Interviewer: The target is a type II CAAX prenyl endopeptidase of the Rce1 family, from Janthinobacterium: MALFSSEQLGGSASASLKGASMTTIFWTVVVWAPLFETIIGQWLPLEVLRRYRGRTGYSLLASAALFSLLHVMGGSGILHASMTFIAGGFFAASYLTARSMGVAPAYVAAATAHACSNGLLLCLSLLFPGLE

The starting design is a 77-residue minibinder: LISGLVAFFSSLPAAAFKAFTDAEDEAALEAGEIDEDERKRRKKKSDKVAEKILAINKSFNYIQVIYHLVVKGYEHN

Predicted structure:
Amino acid sequence: MALFSSEQLGGSASASLKGASMTTIFWTVVVWAPLFETIIGQWLPLEVLRRYRGRTGYSLLASAALFSLLHVMGGSGILHASMTFIAGGFFAASYLTARSMGVAPAYVAAATAHACSNGLLLCLSLLFPGLE
Amino acid sequence: LISGLVAFFSSLPAAAFKAFTDAEDEAALEAGEIDEDERKRRKKKSDKVAEKILAINKSFNYIQVIYHLVVKGYEHN
Repeated sequence: MALFSSEQLGGSASASLKGASMTTIFWTVVVWAPLFETIIGQWLPLEVLRRYRGRTGYSLLASAALFSLLHVMGGSGILHASMTFIAGGFFAASYLTARSMGVAPAYVAAATAHACSNGLLLCLSLLFPGLE
Repeated sequence: LISGLVAFFSSLPAAAFKAFTDAEDEAALEAGEIDEDERKRRKKKSDKVAEKILAINKSFNYIQVIYHLVVKGYEHN
């Protein structure tokens, strides 16, 4: 699904978002991406590592590394990759903190954190368009 | 203005977590799966967890703002 959408939107995520309406940008960045990236970046790696090891600190670092690696594989530069590693660590921390209340609350915490961070960046882009 | 945006976007993950756990606890109470004392214990726990979630996200969002402004400022110079 996402791969076909990417090709339909002009071959790269940044090029697609550049030409898209604000509604499409909001949906993709604030809703769609956080939902799927939380599954891959936090839920799966943290639940797998929890099953085998249980050591929280190493699980957080592994999740953050996976999150950053997936963004590098998606074409992110090294400077952006460092920020995605930091973001992945904080999203994993939100997940692990909430995990004591169950898997579903942990997912909600991490996904909302991701969505809100993207929403903040979107607002900054609108307020400071000259810096883009 | 920026501190207001950070506070707003940092509070939402904690609020969403809390709303979700409160709804789960209420459903369990109505189903007879927990009693009122257990619901109170879960609410205390979720309040503490929500405070930690807020702190985590506030820290990250300030880092994100600083990174964005610094990196974008460098690109304009």

Where do they meet?

Designer: The binder's two helices lie against a largely hydrophobic, helical surface of the target. Helix 1 covers target P105, T112 and C116, while helix 2 runs past T97, F90 and L121. All structures and outcomes here are computed predictions about the interface, not measurements.

Interviewer: What do K45E, K52E and N61Q do in helix 2?

Designer: They are predicted to be neutral. Binder position 45 loses its hydrogen bond to the target's S100 backbone but still meets M101. Positions 52 and 61 keep target T97 and L120, so neither lysine's charge seems essential. The start remains the incumbent.

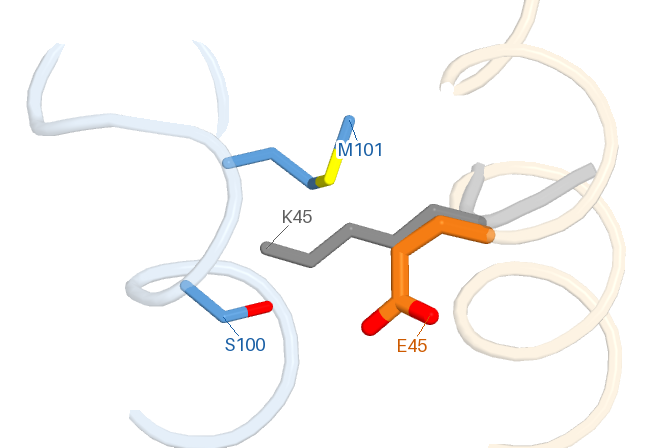
K45E beside target S100 and M101, with the old side chain gray, the new one orange and the target's residues blue. Only one of the repeated predictions is pictured each time, with dashes for its possible hydrogen bonds; the text counts only contacts that most of the models share.

Interviewer: And I2P with G73P, near the binder's two ends?

Designer: That design is a far better predicted binder and becomes the incumbent. The prolines' contacts don't explain it: P2 has no steady partner, and P73 only grazes target L131. Proline restricts the backbone, which may help settle the helix ends. Elsewhere, binder L5 gains target L120 and binder L69 gains F128.

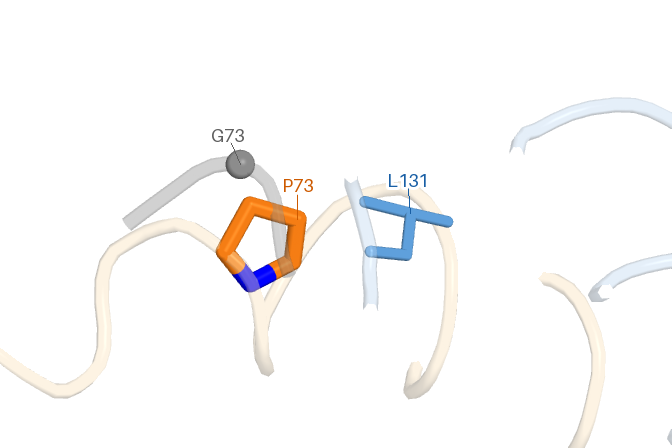
G73P beside target L131.

Interviewer: What about T21S and D25N in helix 1?

Designer: The prediction hardly moves, so neither is kept. The smaller serine gives up target P105 and just brushes M101, while position 25 has no lasting contact either way.

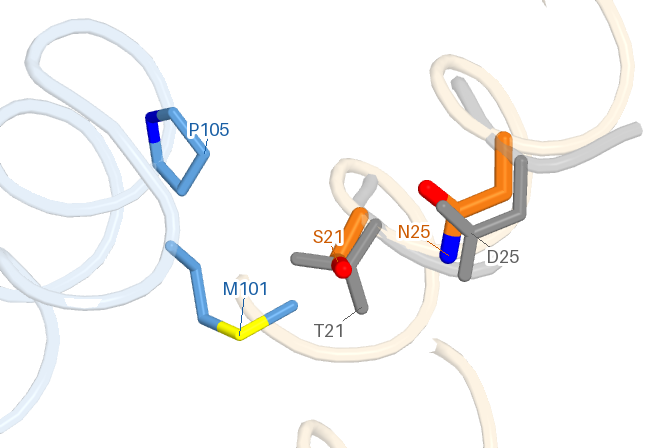
T21S and D25N with target M101 and P105.

Interviewer: Suppose K45E comes with V71I and K72L in helix 2.

Designer: It comes out level in the prediction, and the incumbent stays. E45 meets target M101 as the lysine does. Positions 71 and 72 lose their faint contacts, so the added hydrophobic bulk finds nothing to cover.

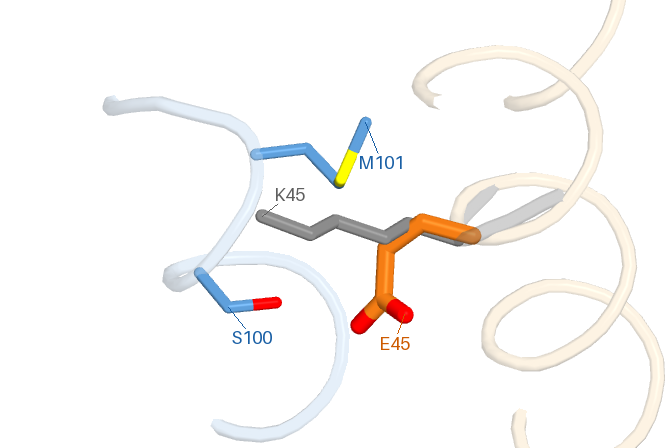
K45E near target S100 and M101.

Interviewer: How do V49L and N61Q fare?

Designer: Predicted binding is about unchanged, and both are dropped. The longer leucine in helix 2 reaches target M101 as well as T97, and Q61 stays against L120. Binder I53 takes over from I56 at T97, suggesting that contacts are mostly redistributed.

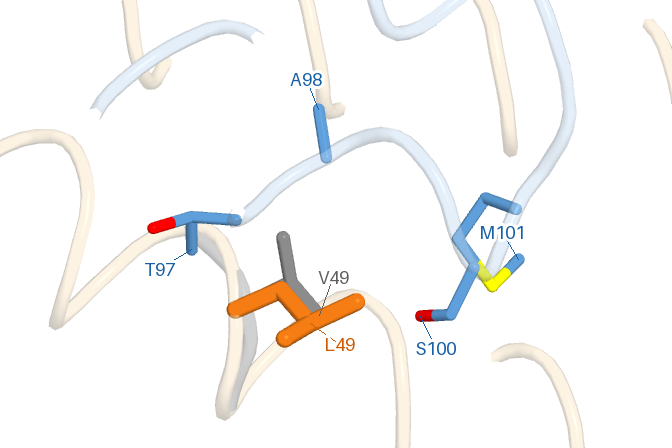
V49L with target T97, A98, S100 and M101.

Interviewer: And V49L alongside F20A and T21S in helix 1?

Designer: These are predicted to be neutral, leaving the incumbent in place. Alanine loses the ring's contact with target A104 but retains P105 and V108. S21 still meets P105, and L49 adds M101. The large ring at binder position 20 appears dispensable.

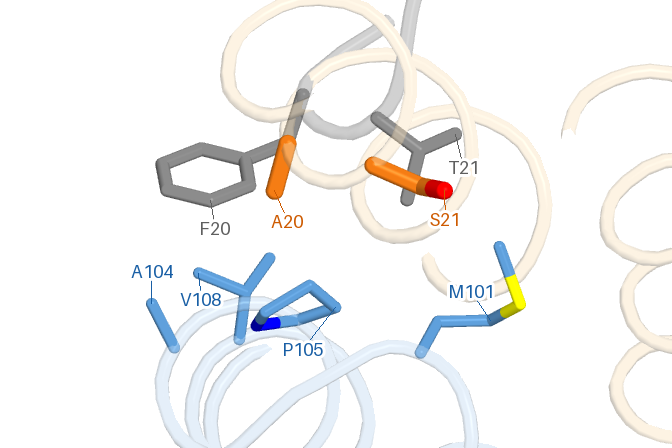
F20A and T21S with target M101, A104, P105 and V108.

Interviewer: What happens with I53Y and L69Q in helix 2?

Designer: They are predicted to destabilize the complex greatly and are discarded. Isoleucine 53 only skims the target, whereas tyrosine presses against S94, A109 and A113 and hydrogen-bonds to T112 and nearby backbone. Yet binder N57 loses its bond to target S94, and binder A16 leaves T112, so the ring may crowd its neighbours. Polar Q69 also trades target F128 for L131, and either change could be responsible.

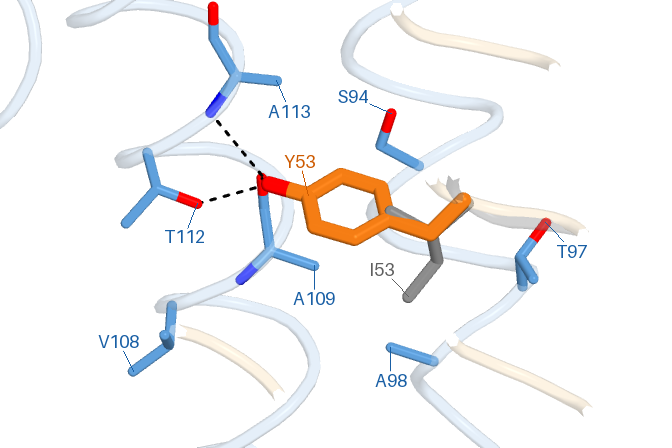
I53Y among target S94, T97, A109, T112 and A113.

Interviewer: What of P2I, F9P and V49I?

Designer: This design falls far behind the incumbent in the prediction. Binder F9 covers target C116, G119, L120 and C123; proline scarcely reaches C116 and probably disrupts helix 1. I49 adds target A98 and M101, while I2 makes no steady contact. F9P is a plausible cause, but removing P2 may matter too.

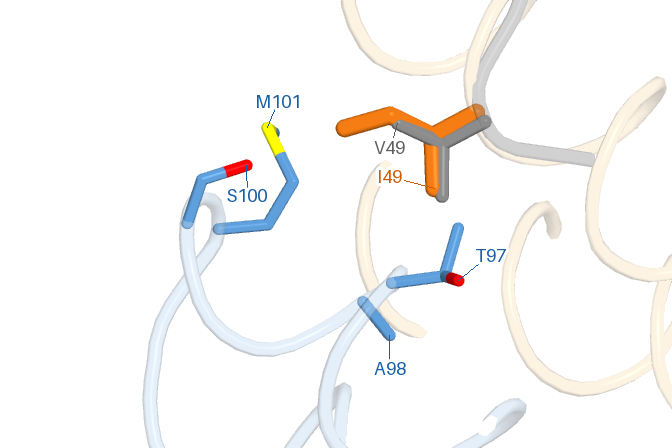
V49I beside target T97, A98, S100 and M101.

Interviewer: How about F20A, K45E and V49L together?

Designer: The design is neither a better nor a poorer predicted binder, so it is set aside. A20 again keeps target P105 and V108. L49 shifts from T97 to M101 as E45 draws away from that methionine. This end of the interface seems forgiving.

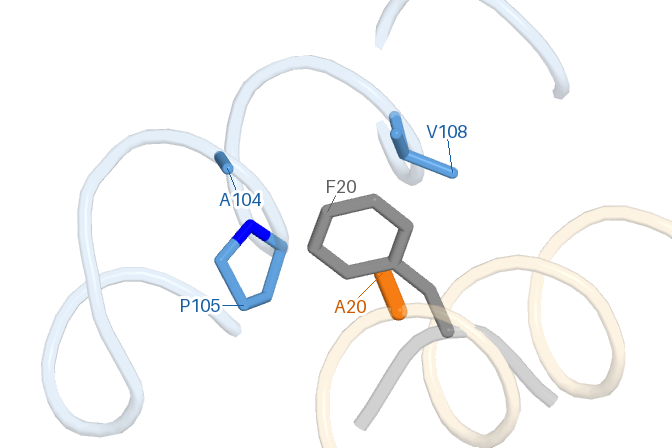
F20A with target A104, P105 and V108.

Interviewer: And F9L, F20A and E75I?

Designer: That combination is predicted to bind more tightly and becomes the incumbent. Leucine 9 keeps target C116 and L120 but releases G119 and C123, the latter now covered by binder L5. A20 loses target A104, and I75, late in helix 2, gives up L79. These mostly reduced contacts don't explain the gain, and no single change can claim it.

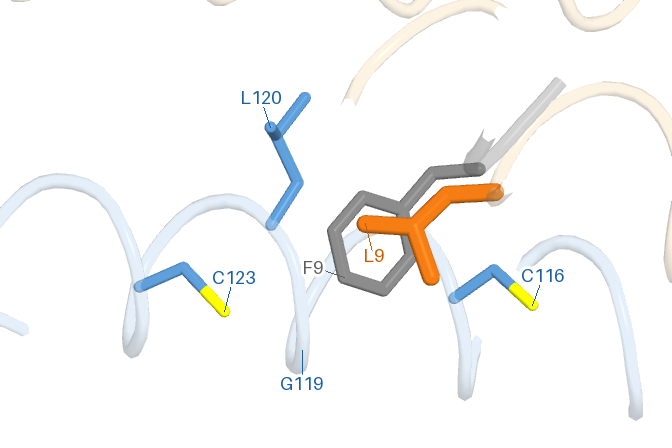
F9L with target C116, G119, L120 and C123.

Interviewer: What do F17R and Y67F do?

Designer: They are predicted to be severely deleterious and are dropped. The binder has no reliable placement, so its new contacts are unknown. In the incumbent, F17 in helix 1 lies against target A98, M101 and P105, and Y67 in helix 2 against M83. Putting a charge into that nonpolar patch looks costlier than removing a hydroxyl, though that is an inference.

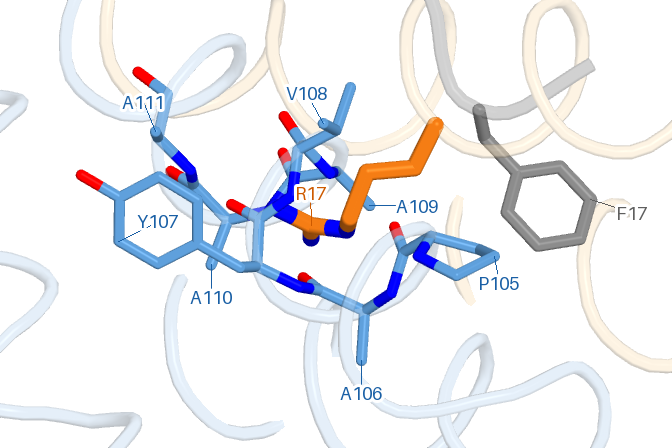
F17R, laid onto the earlier design's pose, near target P105, V108 and A109.

Interviewer: What about L9F, E24Q and V71I?

Designer: They leave predicted binding much the same and aren't adopted. F9 regains target G119 and C123 while binder L5 loses C123, an apparent trade. Q24 in helix 1 keeps target P105 and adds a hydrogen bond to the M101 backbone. Position 71 stays clear of the target.

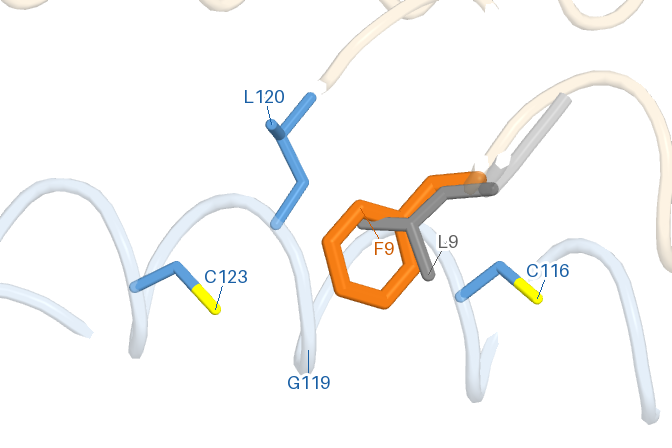
L9F beside target C116, G119, L120 and C123.

Interviewer: And L9F with just T21S?

Designer: Again the prediction is level, and the incumbent holds. The ring takes target C123 from binder L5, and position 21 moves from target M101 to P105. Leucine and phenylalanine seem to suit position 9 about equally.

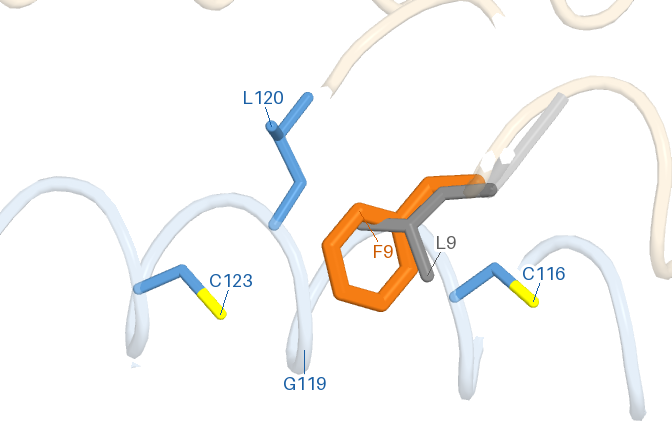
L9F with target C116, G119, L120 and C123.

Interviewer: How do Q64L and H68Q work out in helix 2?

Designer: The pair is predicted to be neutral and isn't carried forward. Leucine loses the glutamine's hydrogen bond to target S117 but nestles against S117, L120 and L121. Binder N61 now bonds to that serine, perhaps compensating. Q68 keeps target L121 and adds L124.

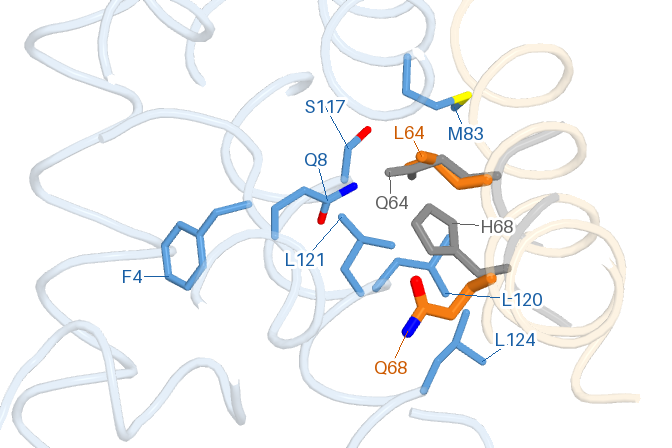
Q64L and H68Q with target S117, L120, L121 and L124.

Interviewer: What about L12S and P73L?

Designer: This is a poorer predicted binder, so the incumbent stays. Leucine 12 in helix 1 rests on target C116, while the small, polar serine only brushes it and T112. Position 73 grazes target L131 either way. The cost could come from lost hydrophobic cover, a looser backbone without proline, or both.

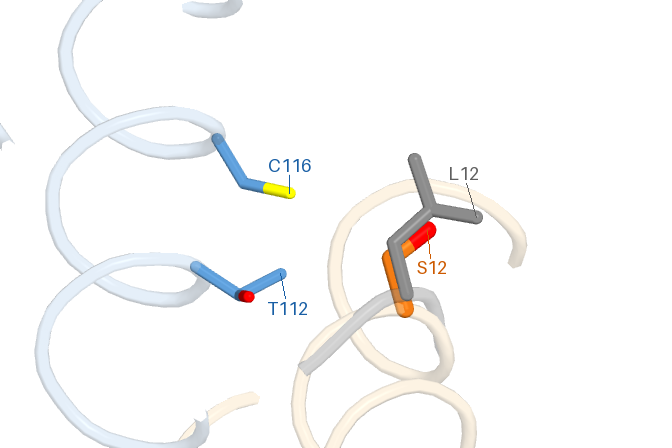
L12S near target T112 and C116.

Interviewer: And L5A, L9F and N61E?

Designer: They come out about even in the prediction and aren't kept. Alanine 5 in helix 1 loses target C123 and nearly leaves L120, but F9 covers both, which may offset the loss. E61 still lies against L120 despite its charge.

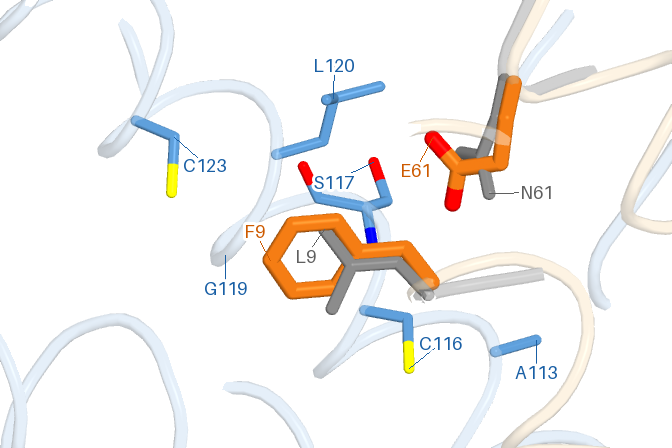
L9F and N61E with target C116, G119, L120 and C123.

Interviewer: What happens with F17N, Q64M and Y67K?

Designer: The design is predicted to bind far more weakly and is discarded. Asparagine 17 abandons target A98, M101 and P105, meeting only A109. M64 keeps L121 but loses the S117 hydrogen bond, and K67 still reaches M83. Since the design with Q64L tolerates losing that bond, suspicion falls on the aromatic positions. Both designs replacing F17 also replace Y67, so their roles can't be separated.

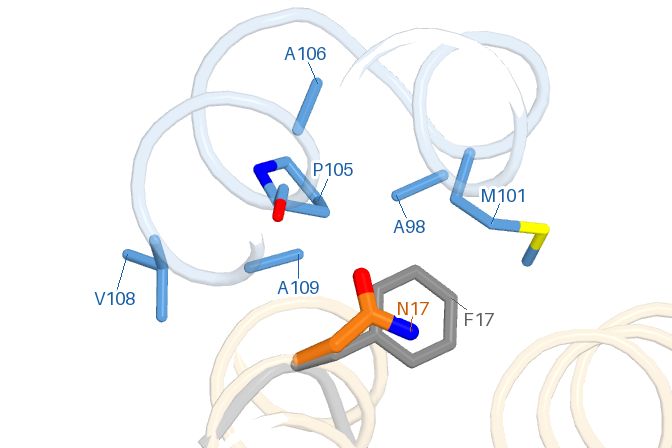
F17N with target A98, M101, P105 and A109.

Interviewer: Which design is best overall?

Designer: The one carrying I2P, F9L, F20A, G73P and E75I, a far better predicted binder than the start: LPSGLVAFLSSLPAAAFKAATDAEDEAALEAGEIDEDERKRRKKKSDKVAEKILAINKSFNYIQVIYHLVVKPYIHN

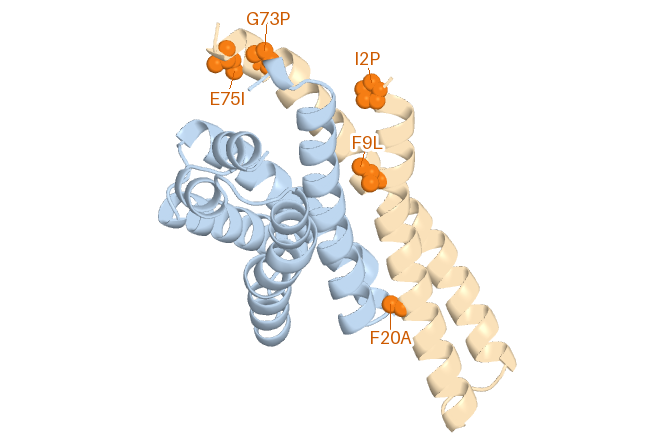
The final complex, with the target pale blue, the binder pale orange and side chains that differ from the start as orange spheres.

Interviewer: What does this target want from a binder?

Designer: The predictions favor hydrophobic cover from both helices. In helix 1, that means leucine or phenylalanine at position 9 over target C116 and L120, L12 over C116, and F17 against A98, M101 and P105. Alanine suffices at 20.

In helix 2, F60 lies against target I86, A87, F90 and F91, and N57 hydrogen-bonds to S94, though neither is varied here. Y67 covers target M83, L69 covers F128, and position 64 accepts glutamine or leucine beside S117 and L121. Binder positions 21, 45, 49 and 61 are tolerant, and the prolines at 2 and 73 are favored as a pair.

With the caution that each appears only alongside other changes, the predictions argue against proline at 9, polar or charged replacements at 12, 17 and 69, a bulky ring at 53, and giving up Y67.